# Nanobody edits against a DUF2141 protein

The target was a DUF2141 domain-containing protein from *Asticcacaulis*.

Target sequence: MLSLAAAALMFAAQPGTVTVQFTSLTPDKGTVMVQLCEAAEFSTFTCRRRQGIAVKGNTVTATFDNIPAGRYAVTAFQDENNDGRLARNLMGVPTEPWAFSGKPEFLMGPPSFDSVAIDVPATGKSLSLKMQK

Starting nanobody, numbered sequentially: QVKLEESGGGLVQAGRSLRLSCAASEHIFNIDLMGWFRQAPGKERESVAVIYWDDGDASYADSVKGRFTISRDNAKKTLYLQMNSLKPEDTAVYYCAAIQGQFSLGFSWGQGTQVTVSS

Predicted starting complex, target first:
């Protein structure tokens, strides 16, 4: 007889999916670079869950599978010329489209994880982020 | 804990040169961009020069082009500003700044070093 403990462990441990739609892209240019970061990764500036998605039209969707329930930050930019980096002006301000989940502050030091974090339930999460210029 | 430490400031006559240095601590890693900013009394902080850490691609404010050179030493994690042909209007506190990670939107700042140019 299959035990309730075995069924409960399978049900409780199953990870979900995080789907992020990026809107207001520069049409048909370059690649959206996106990260899904855990708190510990965010503070080290190295996030293991990364994707690059070629831009067709002005909207791109990134999907991350097997995501345990928890808190995550989404960070992204549109690398318009495929040089592998976010272009910046003399003030360090991005000159290519970018996005964070949550509510980052533009005039202070690096945003805190708490300011940009989203809660991802075991059943998954979908969100839409409008790129800023 | 000091993350960015400037040195090399001081009092100097107009027309002379100074070289600023900024040492990055172990807490400053995955550097995307570094730069020098300055703030004169009663004025807003302004950008002087910035440099992309990986390839050394640099940009300068119009007011310092041809006189100032930004550079970095990746191995020593040190940023430099060579300031030639100094003018009294270059008098300011000079700040080292770093952006960590290519997705980041903000600088980490040093404490600043005073540069005073006498006529």
């Amino acid at each position: 007889m299959l035990s309730l403990a075995a069924a409960a462990l399978m049900f409780a441990a199953q990870p979900g999916t995080v789907t992020v739609q990026f809107t207001s892209l520069t049409p048909d240019k370059g690649t959206v670079m996106v990260q899904l970061c855990e708190a510990a990764e965010f503070s080290t500036f190295t996030c293991r869950r990364r994707q690059g998605i070629a831009v067709k039209g002005n909207t791109v969707t990134a999907t991350f599978d097997n995501i345990p329930a928890g808190r995550y930050a989404v960070t992204a930019f549109q690398d318009e010329n495929n040089d592998g980096r976010l272009a910046r002006n003399l003030m360090g301000v991005p000159t290519e489209p970018w996005a964070f989940s949550g509510k980052p502050e533009f005039l202070m030091g690096p945003p805190s994880f708490d300011s940009v974090a989203i809660d991802v339930p075991a059943t998954g999460k979908s969100l839409s982020l409008k790129m800023q210029k | 804990q000091v993350k960015l430490e400037e040195s090399g400031g001081g009092l100097v006559q107009a027309g002379r040169s100074l070289r600023l240095s900024c040492a990055a601590s172990e807490h400053i890693f995955n550097i995307d961009l570094m730069g020098w900013f300055r703030q004169a009394p009663g004025k807003e902080r302004e950008s002087v020069a910035v440099i992309y850490w990986d390839d050394g691609d640099a940009s300068y404010a119009d007011s310092v082009k041809g006189r100032f050179t930004i550079s970095r030493d990746n191995a020593k994690k040190t940023l430099y500003l060579q300031m030639n042909s100094l003018k009294p209007e270059d008098t300011a506190v000079y700040y080292c700044a770093a952006i960590q990670g290519q997705f980041s939107l903000g600088f980490s700042w040093g404490q600043g070093t005073q540069v005073t140019v006498s006529s």

All structures and binding effects described here were predicted by computation, and none was measured.

## 1. Gln102→Met + Gly106→Trp

In the binder's CDR3, Gln102 hydrogen-bonded to target Gly84 and Arg88, while Gly106 only grazed target Gly109 and Pro110.

Predicted affinity was higher, and this variant became the current lead. Met102 kept the backbone bond to Arg88 and traded the Gly84 bond for contact with target Phe77. Trp106 settled among target Phe45, Phe100, Pro104, Phe106, Pro110 and Pro111 and bonded to the Gly109 backbone. Filling this hydrophobic patch probably helped, though neither edit was tested alone.

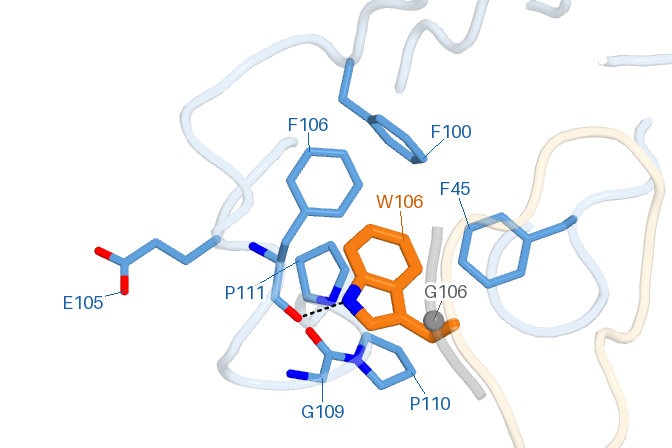
Gly106→Trp, with the old residue gray, the new one orange, and target residues including Phe45, Phe100 and Pro110 blue. Each close-up shows one of several predicted models, with close polar atoms joined by dashes; only those that persist from model to model count as bonds in the text.

## 2. Trp106→Ser

The binder's Trp106 lay against the target's phenylalanine and proline patch and bonded to its Gly109 backbone.

With serine, predicted affinity was lower. Ser106 rested only against target Pro110, and binder Leu105 lost contact with target Trp98. Serine was probably too small to cover the patch.

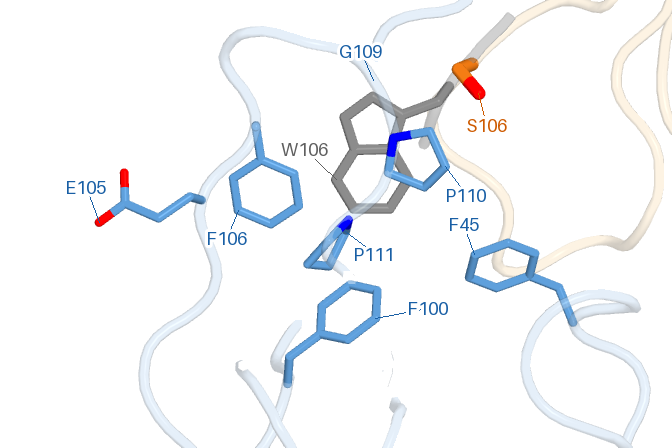
Trp106→Ser, with target Phe45, Phe100, Phe106 and Pro110.

## 3. Ser104→Arg + Leu105→Phe

Binder Ser104 touched target Phe45 and bonded through its backbone to target Arg88. Its neighbor Leu105 sat against target Pro94, Trp98, Phe100 and Phe106.

The pair gave much lower predicted affinity. Both positions kept their contacts and Phe105 added target Leu86, but binder Trp106 lost its contacts with target Phe45 and Phe100 and its Gly109 bond. Extra bulk at either position may have displaced the tryptophan.

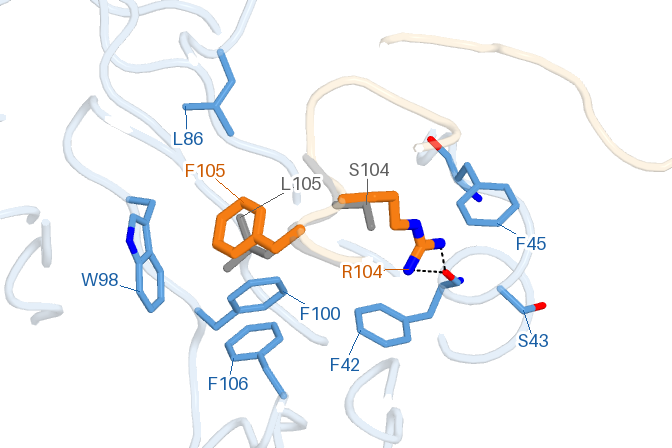
Ser104→Arg + Leu105→Phe, with target Phe45, Leu86, Trp98 and Phe100.

## 4. Asp55→Glu

Asp55, in the binder's CDR2, formed a salt bridge with target Arg85.

Predicted affinity came out lower than the current lead's. Glu55 made the same salt bridge, so the contacts did not explain the drop.

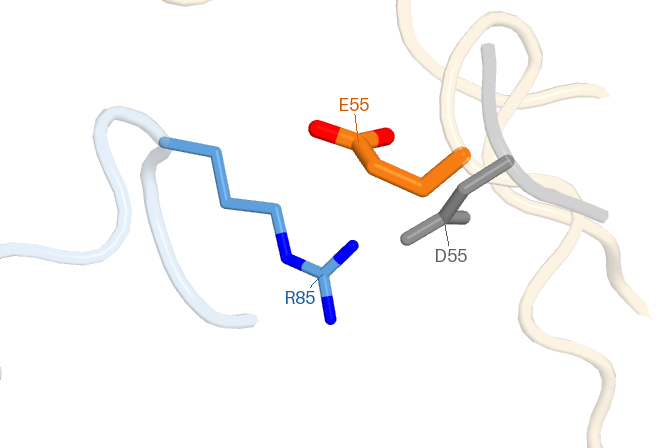
Asp55→Glu beside target Arg85.

## 5. Gln100→Glu + Gly101→Asn + Trp106→Phe

Binder Gln100 and Gly101 brushed the target around Thr44 and Phe45, while Trp106 covered the hydrophobic patch.

This variant had much lower predicted affinity. Glu100 made no lasting contact, whereas Asn101 gained hydrogen bonds to target Thr44, Phe45 and Thr46. The new phenylalanine reached only target Phe106, Gly109 and Pro110 and, lacking a ring NH, made no bond to Gly109. Those losses plausibly contributed, but the edits were not separated.

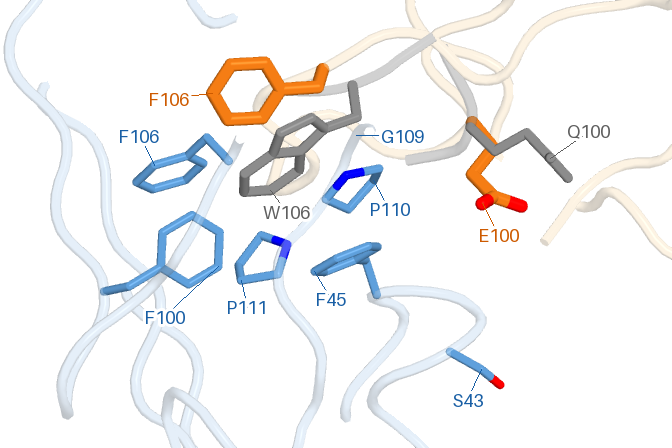
Gln100→Glu + Trp106→Phe, with target Phe45, Phe100 and Gly109.

## 6. Asp32→Tyr + Gln100→Glu + Trp106→Phe

Asp32, in the binder's CDR1, formed a salt bridge with target Arg88. Binder Gln100 skimmed target Thr44 and Phe45, and Trp106 occupied the hydrophobic patch.

Predicted affinity was much lower, and the binder could not be placed reliably. Tyrosine cannot form the salt bridge, which may have compounded the cost of replacing the tryptophan.

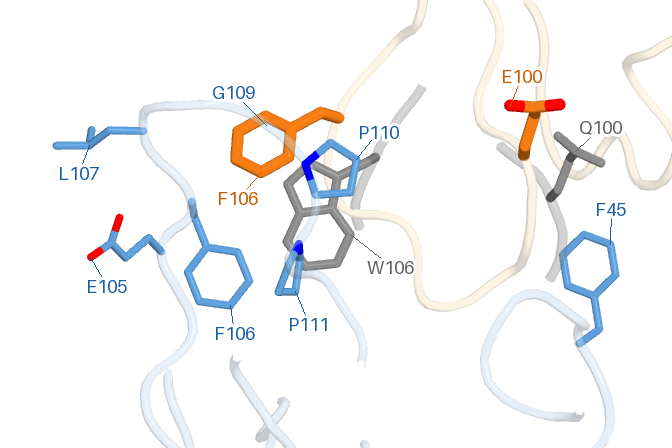
Gln100→Glu + Trp106→Phe, with target Phe45, Phe106 and Pro110.

## 7. Ile99→Gln

Ile99, in the binder's CDR3, leaned against target Arg88.

This single edit led to much lower predicted affinity. Gln99 still touched Arg88 and added hydrogen bonds to it and to the target's Gly92 backbone. The site may prefer a branched, nonpolar side chain, since new hydrogen bonds do not always repay the cost of stripping water from an amide.

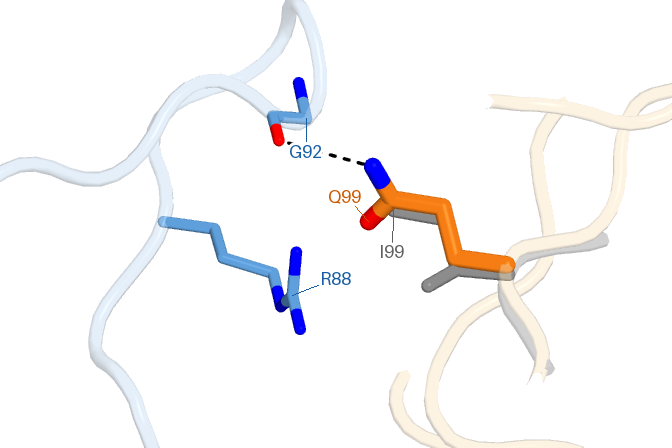
Ile99→Gln, with target Arg88 and Gly92.

## 8. Leu105→Gly

Binder Leu105 nestled among target Pro94, Trp98, Phe100 and Phe106.

Without the side chain, predicted affinity was much lower, and no dependable model of the complex emerged. Glycine probably left the hydrophobic site empty and may also have loosened CDR3.

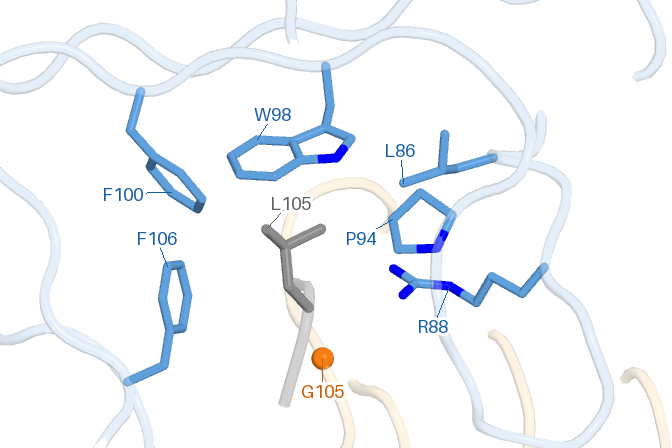
Leu105→Gly, with target Pro94, Trp98, Phe100 and Phe106.

## 9. Asp54→Glu + Ser104→Val

Binder Asp54 formed a salt bridge with target Arg85, and Ser104 contacted target Phe45 and Arg88.

The result was much lower predicted affinity. Glu54 had no stable partner. Val104 kept the serine's contacts, but binder Trp106 lost its bond to target Gly109. That bond had also vanished in the variant carrying Arg104, hinting that larger residues here disturbed the loop, although the lost salt bridge may have mattered too.

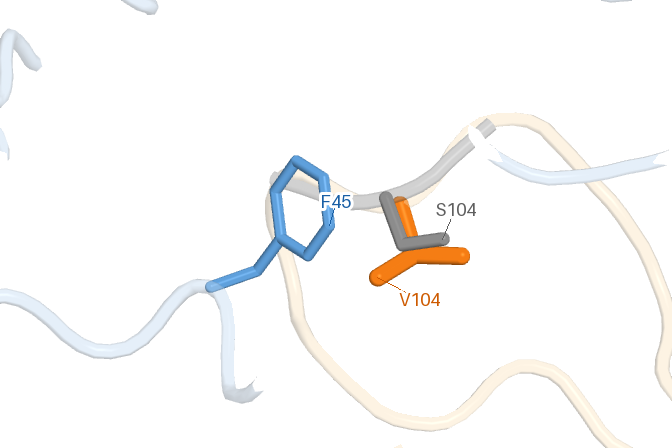
Ser104→Val beside target Phe45.

## 10. Asp54→Gln + Ser104→Gly

The same binder residues were edited: Asp54, paired with target Arg85, and Ser104, next to target Phe45 and Arg88.

Again, predicted affinity was much lower. Gln54 made no consistent contact, and Gly104 kept only the backbone bond to Arg88. Binder Phe103 left target Met33, Val34 and Gln35 and picked up target Phe100. A more flexible loop may have let the ring drift, but the blame could not be assigned to either edit.

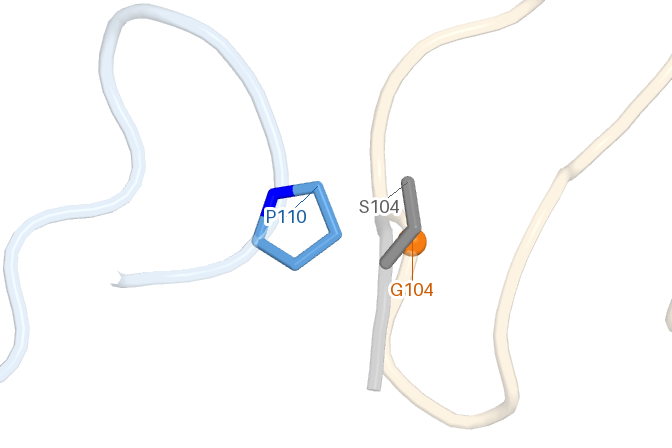
Ser104→Gly near target Pro110, with the old binder laid onto the new pose.

## 11. Asp55→Tyr + Met102→Tyr + Phe103→Tyr

Binder Asp55 paired with target Arg85, and Met102 contacted target Phe77 and Arg88. Binder Phe103 lay across the target's strands at Met33, Val34, Gln35, Arg50, Thr75, Ala76 and Phe77.

Together, the tyrosines gave much lower predicted affinity, and the binder's position was uncertain. Crowding near Phe77, a buried hydroxyl at position 103 and the lost charge were all possible causes.

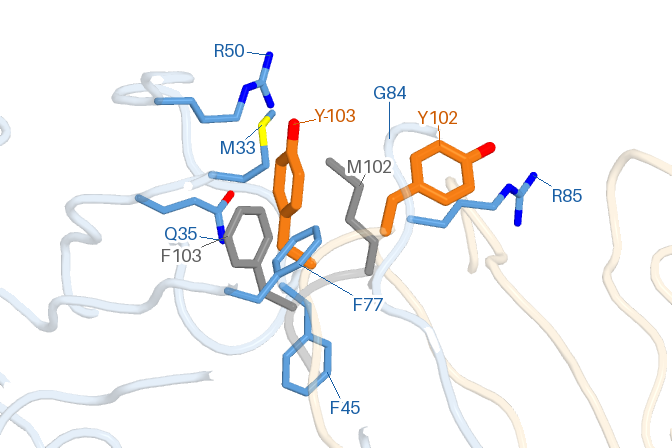
Met102→Tyr + Phe103→Tyr, with target Met33, Gln35, Arg50 and Phe77.

## 12. Asp57→Glu + Leu105→Asp

Binder Asp57 made only glancing contact with target Arg85, while Leu105 filled the site around target Trp98 and Phe100.

Predicted affinity fell much lower, with no trustworthy arrangement of the complex. Putting a charge into the leucine's hydrophobic site was the likelier cause, consistent with the Gly105 variant, though Glu57 could not be ruled out.

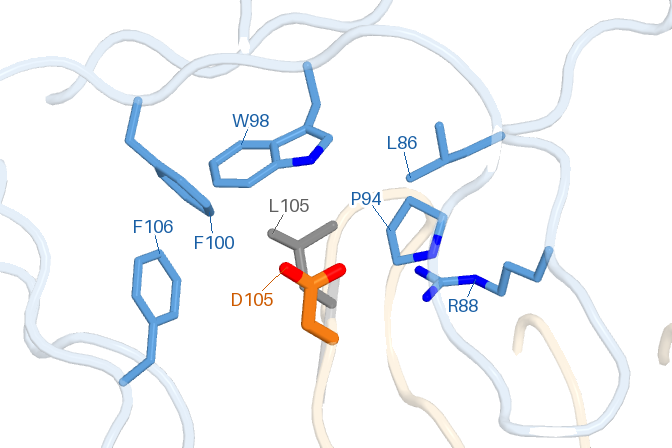
Leu105→Asp, with target Pro94, Trp98, Phe100 and Phe106.

## 13. Phe107→Trp

Phe107, in the binder's CDR3, rested on target Met91 and Gly92.

Tryptophan gave higher predicted affinity, making this variant the current lead. Trp107 kept both contacts and added a hydrogen bond to the Met91 backbone. The indole probably suited this loop because it offered a hydrogen-bond donor while preserving aromatic packing.

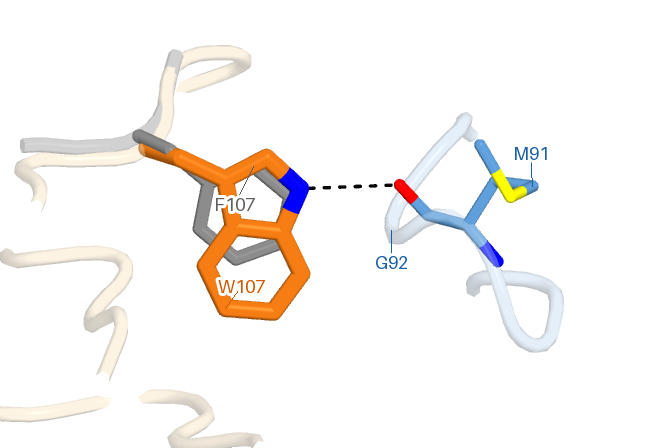
Phe107→Trp, with target Met91 and Gly92.

## 14. Asp55→Gln + Ser59→Lys + Gln100→Val

Binder Asp55 formed a salt bridge with target Arg85. Binder Ser59 scarcely reached target Leu90, and Gln100 grazed target Thr44 and Phe45.

Predicted affinity was higher, and all three edits passed into the current lead. Gln55 lay against Arg85 and hydrogen-bonded to it, Lys59 bonded to the target's Arg88 backbone, and Val100 remained peripheral. Binder Asn30 regained a bond to target Thr44, while binder Asp54 lost its salt bridge. Lysine's longer reach may have helped, but no edit could be credited alone.

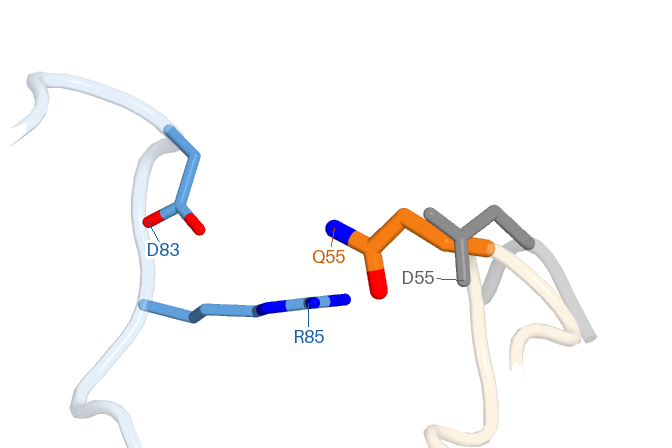
Asp55→Gln, with target Asp83 and Arg85.

## 15. Phe29→Trp

Phe29, in the binder's CDR1, lightly touched target Thr46.

Predicted affinity was essentially unchanged, so the current lead kept Phe29. Trp29 made fuller contact with Thr46, but covering this small polar residue apparently added little.

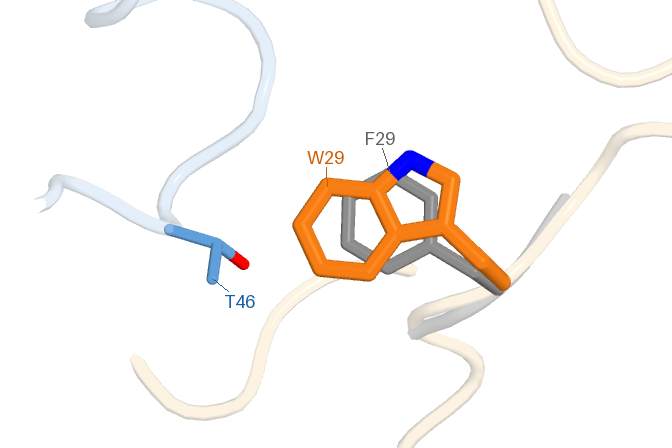
Phe29→Trp beside target Thr46.

## Final design

The best design was variant 14, carrying Asp55→Gln + Ser59→Lys + Gln100→Val + Gln102→Met + Gly106→Trp + Phe107→Trp. Its predicted affinity was much higher than the starting nanobody's, and its interface was modelled with confidence.

Final sequence: QVKLEESGGGLVQAGRSLRLSCAASEHIFNIDLMGWFRQAPGKERESVAVIYWDQGDAKYADSVKGRFTISRDNAKKTLYLQMNSLKPEDTAVYYCAAIVGMFSLWWSWGQGTQVTVSS

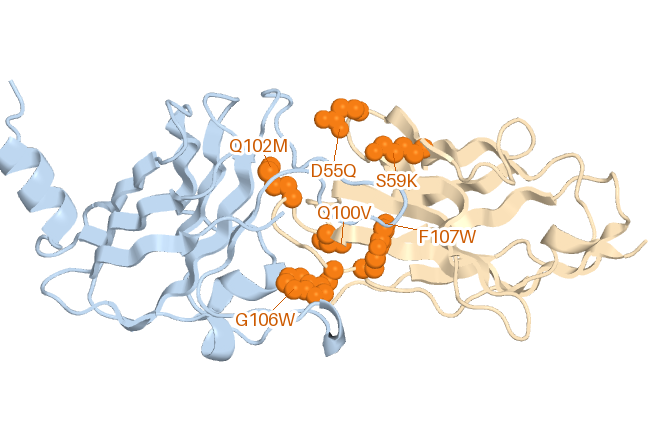
The final complex, with the target pale blue, the binder pale orange, and side chains that differ from the start as orange spheres.

## What this target wants from a binder

The predictions favored a largely hydrophobic CDR3. Single edits supported nonpolar Ile99 against target Arg88, Leu105 against target Trp98 and Phe100, and tryptophans at 106 and 107, which combined packing with bonds to the target backbone. Met102 and Phe103 on the target's strands, and the small Ser104, were tested only in combinations.

Around this core, the favored design gave the target's arginines polar partners: binder Asp32, Tyr52 and Lys59 for Arg88, and binder Gln55 and Asp57 for Arg85. Binder Phe37, Ser47 and Val50 covered target Leu90 and Met91 but were never varied.

The predictions disfavored glutamine at binder position 99, glycine at 105, a smaller residue at 106 and glutamate at 55. Combined edits also argued, less firmly, against charge or extra bulk at 105, tyrosines at 102 and 103, and replacing Asp32, Asp54 or Ser104. Added hydrogen bonds alone did not ensure higher predicted affinity.